The target was 6-carboxy-5,6,7,8-tetrahydropterin synthase from a Terriglobia bacterium, possibly just one domain of it: MFRVTRQYRFAASHRLHAAGLSEEQNRVLYGKCNNPYGHGHNYVVDVSACGPTDERTGRVLDIRLLDQLVARQVLGPFEHRNLNAEVECFESVVPTSENLAAEICRRLKKNWSTAFPGEWPKLEKIRIAETTRNIFEIRTDEIE

The starting design was a 64-residue minibinder: SSYYYYYLYYRPSDDGETIQLILGYDDDDDDDDDDIVVAVATKKNGKWTLKITENVPNIRVEIV

The predicted pose of the binder on its target:
Amino acid sequence: MFRVTRQYRFAASHRLHAAGLSEEQNRVLYGKCNNPYGHGHNYVVDVSACGPTDERTGRVLDIRLLDQLVARQVLGPFEHRNLNAEVECFESVVPTSENLAAEICRRLKKNWSTAFPGEWPKLEKIRIAETTRNIFEIRTDEIE
Amino acid sequence: SSYYYYYLYYRPSDDGETIQLILGYDDDDDDDDDDIVVAVATKKNGKWTLKITENVPNIRVEIV
Repeated sequence: MFRVTRQYRFAASHRLHAAGLSEEQNRVLYGKCNNPYGHGHNYVVDVSACGPTDERTGRVLDIRLLDQLVARQVLGPFEHRNLNAEVECFESVVPTSENLAAEICRRLKKNWSTAFPGEWPKLEKIRIAETTRNIFEIRTDEIE
Repeated sequence: SSYYYYYLYYRPSDDGETIQLILGYDDDDDDDDDDIVVAVATKKNGKWTLKITENVPNIRVEIV
């Protein structure tokens, strides 16, 4: 079985601020990430799909179909946006790297069969890097 | 809109000891002359190992 990982990049801005906490509690919890004007990151997203070899076709993965799915479900909605203000799911959820990874995984999982209607390939995991020190990985079986 | 197409497929050897992983480059009316062997899996002592033969930006392949 082969795993294919395709890497994508997008720029977005966010603020880490929890509505259920006081202003002081948010400052202590998130530090500089609580800046009320927000701040930007160049996110790196690795999308990993896996599949057996198909003896009939010899194909493992159609990369164009993956790119089209990711462009529509991830890059289009997030690129050059303020995640708090312009992405509906982040109106009530703090756009941490963990929550962003979970949302990306949900969108890809929900729409996977549109791009890949057969049993294979399967979405396995995604990995998001906000910085070299802020990296989060989530598997598709960890998301409902 | 881009007309560049990429698909990943494999080509086993007749003896079953190697597998070529090939990135297909297919535009609207071309043949597959532009295909690139990006990795070769070799079976040694009953174990598969993968050697990357061409680095393609933003794509990584592994045996699992």

The site centred on two stretches of the target, Met1 to Gln7 and Thr53 to Arg64. The binder's fifth strand paired with the former through backbone hydrogen bonds, and its first strand with the latter. All structures and binding effects described here were computed, not measured.

## Round 1: positions 8 and 58

The binder received threonine in place of Leu8 and serine in place of Asn58. Leu8 had packed against target Val4 and Val60, and Asn58 against target Gln7.

Predicted affinity fell, and the model found no reliable binding arrangement. Threonine may have covered the two valines less well, though the serine could also have contributed.

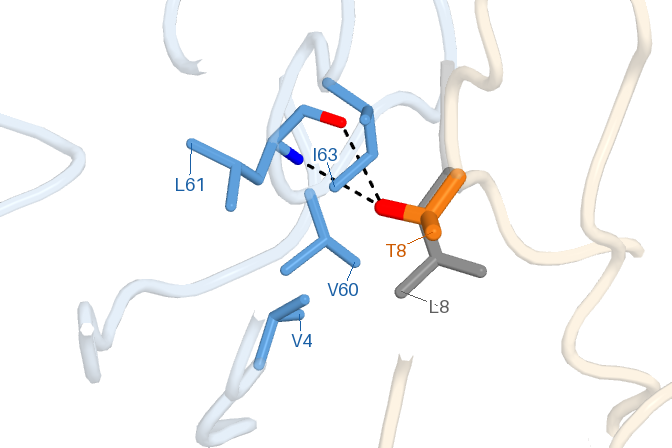
Threonine in place of Leu8 near target Val4 and Val60, with the old side chain gray, the new one orange and target residues blue. Each close-up shows one of several predicted models, with close polar atoms joined by dashes; the description keeps to bonds found in a majority of the models.

## Round 2: position 62

The only substitution was isoleucine in place of Glu62, which had formed a salt bridge and a backbone hydrogen bond with target Arg3.

The variant ranked lower and could not be placed with confidence. A hydrocarbon side chain was probably a poor neighbour for the charged arginine.

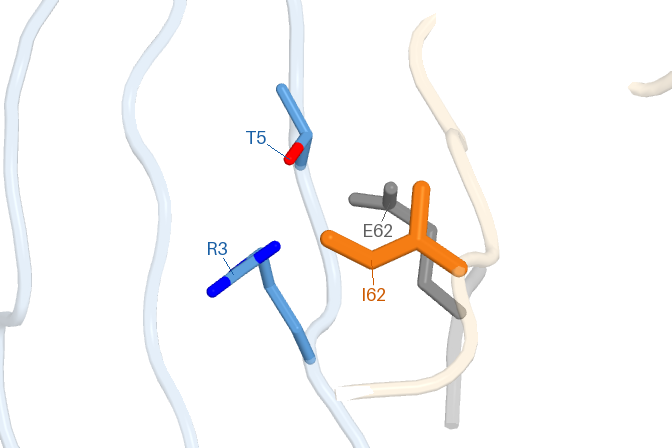
Isoleucine in place of Glu62, overlaid on the earlier pose, with target Arg3 and Thr5.

## Round 3: positions 10 and 21

Phenylalanine went in place of both Tyr10 and Leu21. Tyr10 had lain against target Thr53, Asp54 and Val60, and Leu21 against target Phe2.

Computed binding held about level, so the running best stayed. Phe10 touched target Thr53, Asp54 and Gly58, and Phe21 still met target Phe2, suggesting that the tyrosine's hydroxyl mattered little.

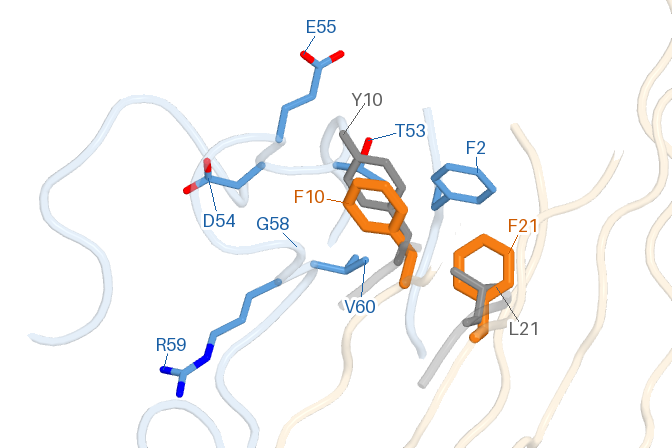
Phenylalanine in place of Tyr10 and Leu21, with target Phe2, Thr53, Asp54 and Val60.

## Round 4: positions 8 and 9

This round put threonine in place of Leu8, the partner of target Val4 and Val60, and serine in place of Tyr9, which had rested on target Arg59.

The pair was expected to reduce affinity, and no dependable complex emerged. Thr8 had now appeared in two such variants, hinting that the leucine mattered, although it was never changed alone.

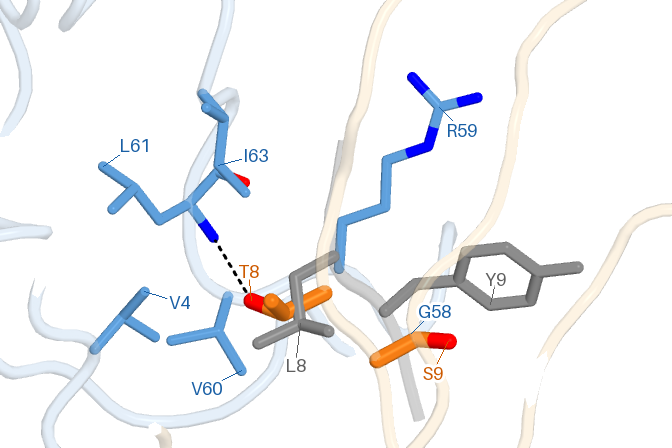
Threonine in place of Leu8 and serine in place of Tyr9, with target Val4, Arg59 and Val60.

## Round 5: positions 60 and 62

Next came lysine in place of Arg60 and leucine in place of Glu62. The old residues had contacted target Thr5 and Arg3, respectively.

Computed binding went down, leaving the arrangement uncertain. Lysine preserved the charge, so the likelier cause was another hydrophobic residue facing target Arg3.

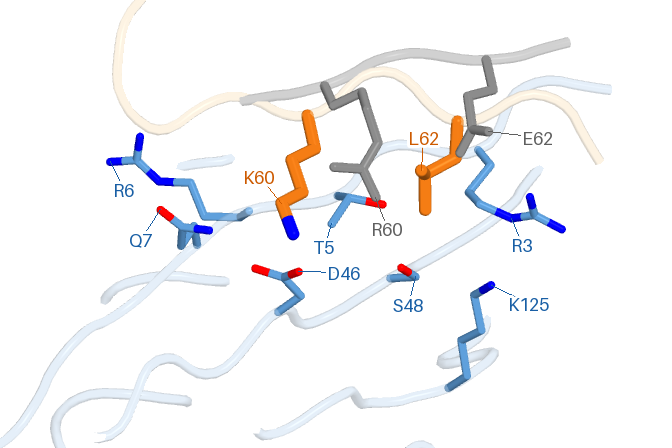
Lysine in place of Arg60 and leucine in place of Glu62, overlaid on the earlier pose, with target Arg3 and Thr5.

## Round 6: positions 61 and 64

The binder took glutamate in place of Val61 and aspartate in place of Val64. Val61 had only grazed target Phe2 and Arg3, while Val64 had packed against target Met1 and Arg3.

This design ranked lower, without a trustworthy placement. Two new charges may have disturbed the strand or its nonpolar packing, but their effects could not be separated.

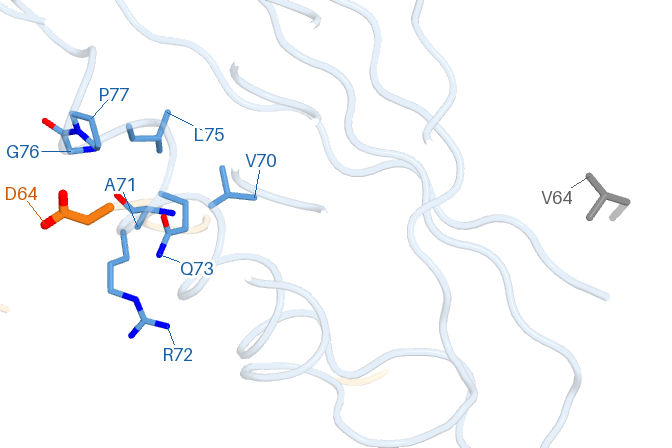
Aspartate in place of Val64, overlaid on the earlier pose, with target Val70 to Gln73 and Leu75 to Pro77.

## Round 7: positions 58 and 64

The substitutions were glutamine in place of Asn58, which had touched target Gln7, and tryptophan in place of Val64, which had touched target Met1 and Arg3.

Predicted affinity fell, and no convincing complex was modelled. Both side chains were larger, and either might have crowded its end of the strand pairing.

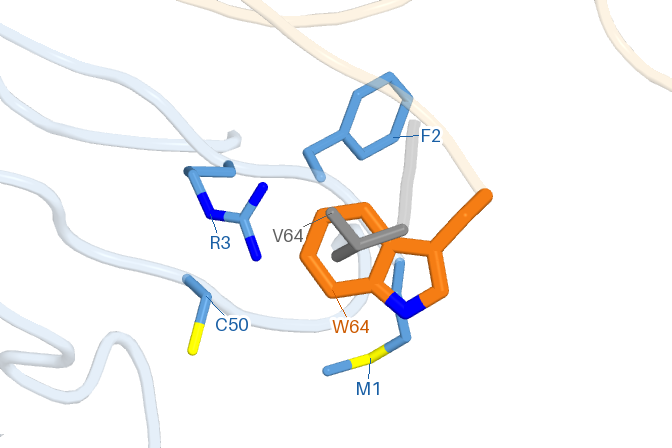
Tryptophan in place of Val64, with target Met1, Phe2 and Arg3.

## Round 8: positions 7 and 62

Here the binder carried arginine in place of Tyr7 and aspartate in place of Glu62. Tyr7 had packed against target Arg59 and Asp62, and Glu62 had bridged to target Arg3.

The ranking hardly moved, and neither substitution was kept. Arg7 gained a salt bridge with target Asp62 but approached the like-charged target Arg59. Binder Asp62 retained only the backbone bond to target Arg3. Either these effects cancelled, or an acidic residue sufficed there without a direct bridge.

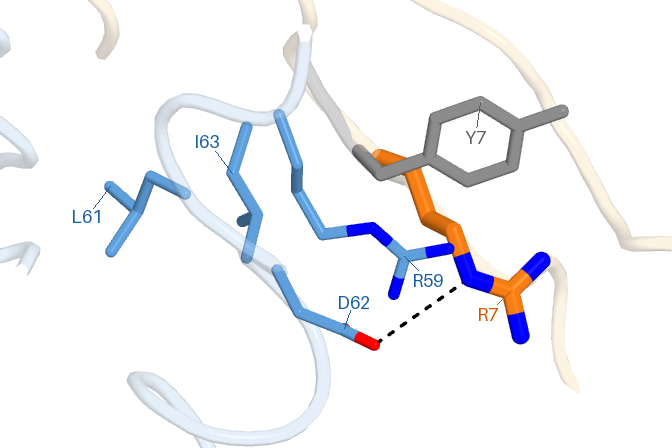
Arginine in place of Tyr7, with target Arg59 and Asp62.

## Round 9: positions 6 and 10

This variant had methionine in place of Tyr6 and valine in place of Tyr10. Tyr6 had packed against target Ile63, and Tyr10 against target Thr53, Asp54 and Val60.

Predicted affinity was essentially unchanged, and the running best stood. Met6 reproduced the old contacts, while Val10 touched target Phe2, Thr53 and Gly58. Both kept their backbone bonds, so neither position appeared to need a ring.

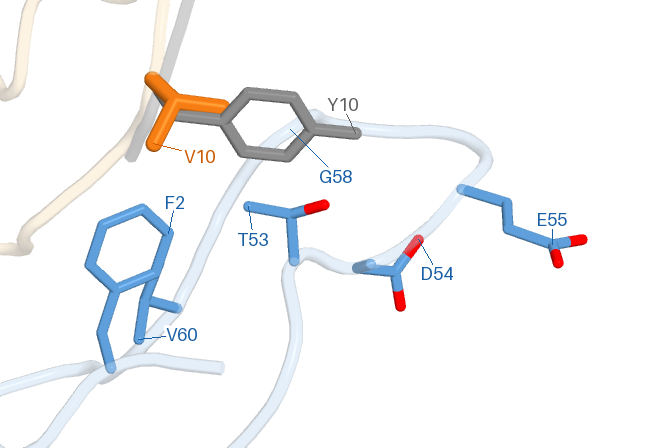
Valine in place of Tyr10, with target Phe2, Thr53 and Gly58.

## Round 10: positions 9 and 57

The round introduced asparagine in place of Tyr9 and histidine in place of Pro57. Tyr9 had leaned on target Arg59, while Pro57 had only brushed target Arg6.

Computed binding went down, and the binder's position became unreliable. Asparagine favours strands less than tyrosine does, and removing proline can loosen a loop, so either could have been responsible.

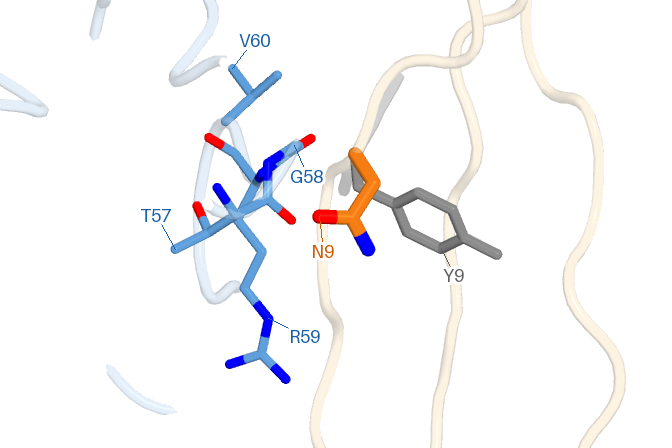
Asparagine in place of Tyr9, overlaid on the earlier pose, with target Gly58 and Arg59.

## Round 11: positions 60 and 62

The binder gained phenylalanine in place of Arg60, the neighbour of target Thr5, and tryptophan in place of Glu62, the partner of target Arg3.

These substitutions were expected to reduce affinity and gave no credible arrangement. The result fitted the idea that this polar patch disfavoured hydrophobic partners, though Phe60's share was unknown.

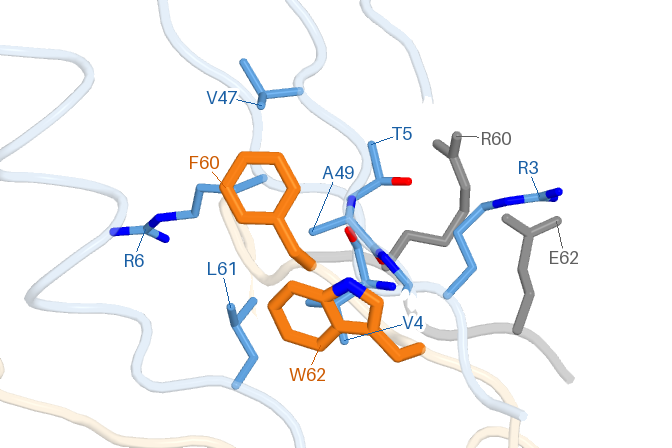
Phenylalanine in place of Arg60 and tryptophan in place of Glu62, overlaid on the earlier pose, with target Arg3 and Thr5.

## Round 12: positions 6 and 10

This round placed lysine in place of Tyr6 and alanine in place of Tyr10. Tyr6 had packed against target Ile63 and made backbone bonds to it and target Arg64. Tyr10 had covered target Thr53, Asp54 and Val60.

Predicted affinity rose sharply, making this the running best. Lys6 kept the bond to target Ile63 and packed against target Arg64, despite their like charges. Ala10 touched target Phe2 and Thr53 and kept its backbone bond to target Gly58, which binder Tyr9 now also touched. A very small residue at position 10 may have let the strand settle better, but neither substitution was isolated and the contacts did not explain so large a gain.

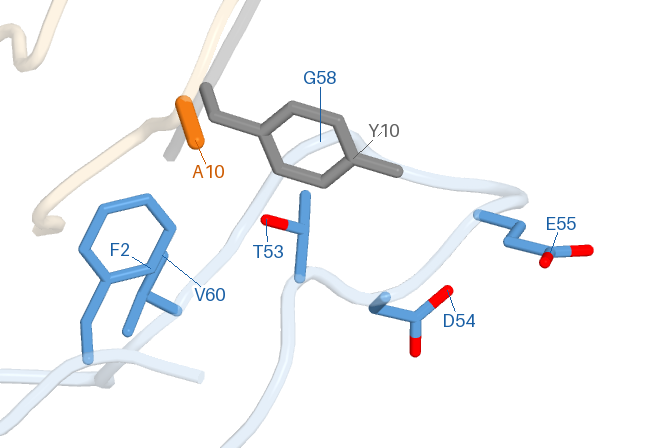
Alanine in place of Tyr10, with target Phe2, Thr53 and Gly58.

## Round 13: position 58

The single substitution was glycine in place of Asn58, a loop residue that had packed against target Gln7 and hydrogen-bonded to its backbone.

Computed binding went up, and the variant became the running best. The packing disappeared, but the backbone bond remained. Glycine can adopt angles that strain other residues, which may have eased the loop into the strand pairing.

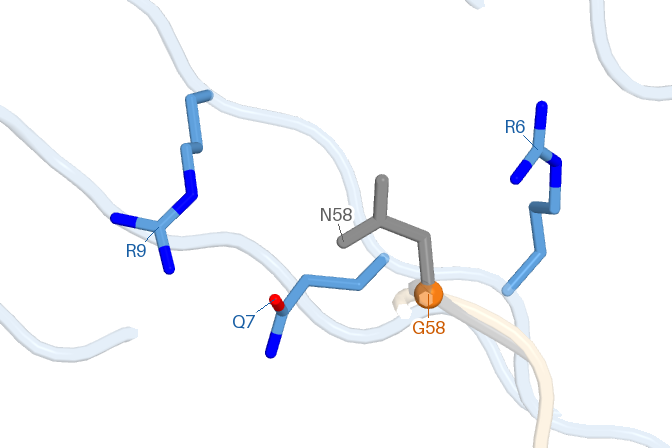
Glycine in place of Asn58, with target Arg6, Gln7 and Arg9.

## Round 14: positions 58 and 63

The binder received leucine in place of Gly58, which had bonded to target Gln7, and alanine in place of Ile63, which had packed against target Phe2.

The design ranked far lower, with no secure placement. Leucine may have constrained the loop, while alanine offered the aromatic ring little cover. Either or both could account for the drop.

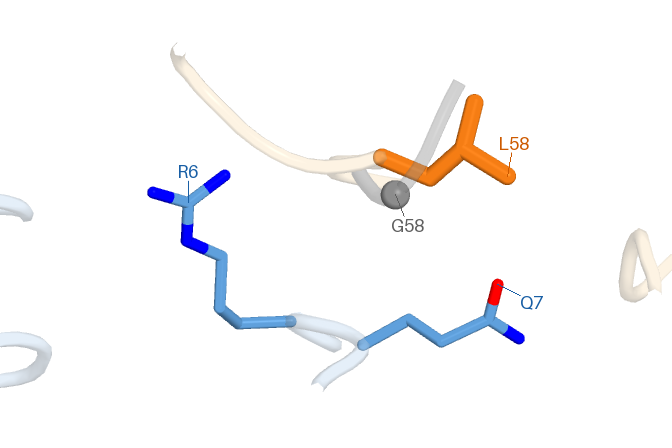
Leucine in place of Gly58, with target Arg6 and Gln7.

## Round 15: positions 7 and 9

The substitutions were glutamate in place of Tyr7 and arginine in place of Tyr9. Tyr7 had touched target Arg59 and Asp62, and Tyr9 target Gly58 and Arg59.

Predicted affinity rose, and both joined the running best. Glu7 formed a salt bridge with target Arg59, although it lay near the like-charged target Asp62. Arg9 touched only target Gly58. Binder Ile59 gained contact with target Ile63, while Ala10 lost target Phe2. The bridge was a plausible contributor, but the pair shared the credit.

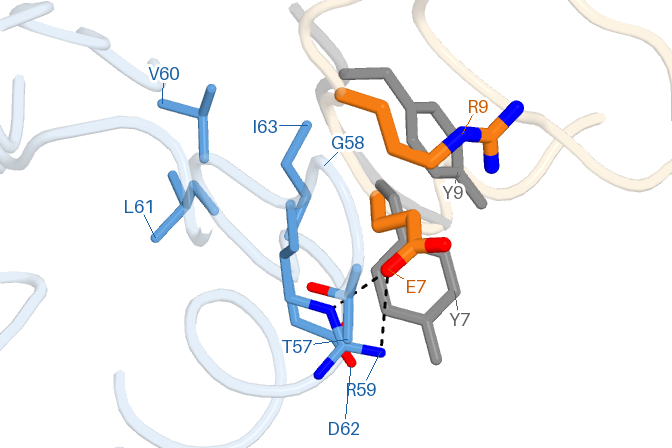
Glutamate in place of Tyr7 and arginine in place of Tyr9, with target Gly58, Arg59 and Asp62.

## Round 16: positions 60 and 63

This variant carried lysine in place of Arg60, which had packed against target Thr5, and leucine in place of Ile63, which had met target Phe2.

Computed binding stayed much the same, so neither was retained. Lys60 kept only the backbone bond to target Thr5, and Leu63 still packed against target Phe2. The apparent tolerance of lysine further implicated Leu62 in round 5.

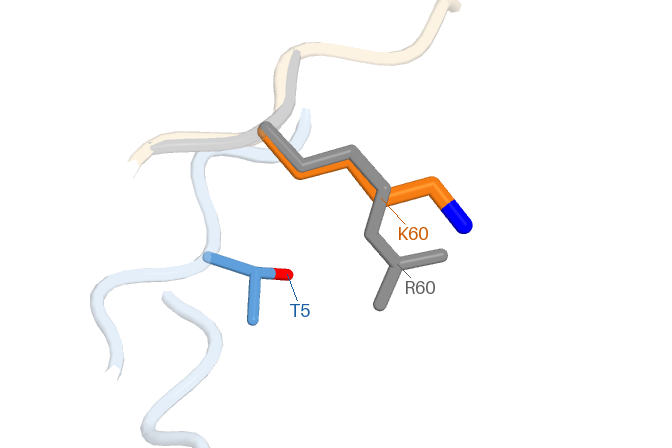
Lysine in place of Arg60, with target Thr5.

## The overall best and what the target favoured

The design from round 15, carrying Lys6, Glu7, Arg9, Ala10 and Gly58, ranked far higher than the start and had a confidently predicted interface: SSYYYKELRARPSDDGETIQLILGYDDDDDDDDDDIVVAVATKKNGKWTLKITENVPGIRVEIV

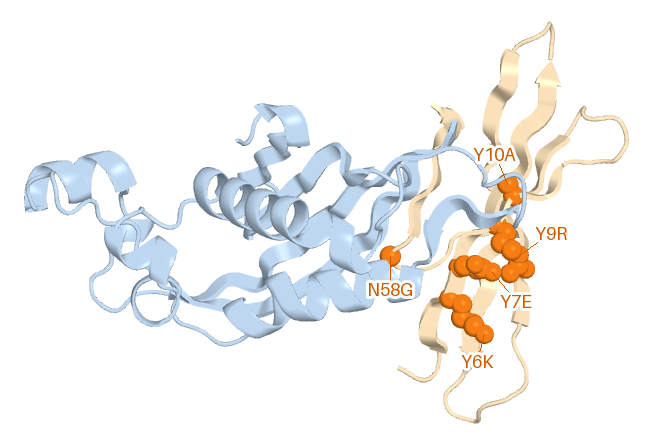
The final complex, with the target pale blue, the binder pale orange and side chains that differ from the start as orange spheres.

The predictions favoured a binder that paired backbones with both target stretches, through binder positions 6, 8 and 10 on one side and 58, 60, 62 and 64 on the other. The best design kept nonpolar side chains against the target's hydrophobic residues: Leu8 on target Val4 and Val60, Leu21 and Ile63 on target Phe2, and Val64 on target Met1 and Phe2.

The clearest preferences, each tested alone, were glycine over asparagine at binder position 58 and glutamate over isoleucine at 62, opposite target Arg3. Lys6 with Ala10 gave the largest predicted gain, and Glu7, facing target Arg59, added more together with Arg9. Position 60 accepted either arginine or lysine.

The predictions argued against hydrophobic residues at binder position 62. More tentatively, because the evidence came from paired substitutions, they disfavoured threonine at 8, short polar residues at 9, larger residues at 58, alanine at 63, and aspartate or tryptophan at 64.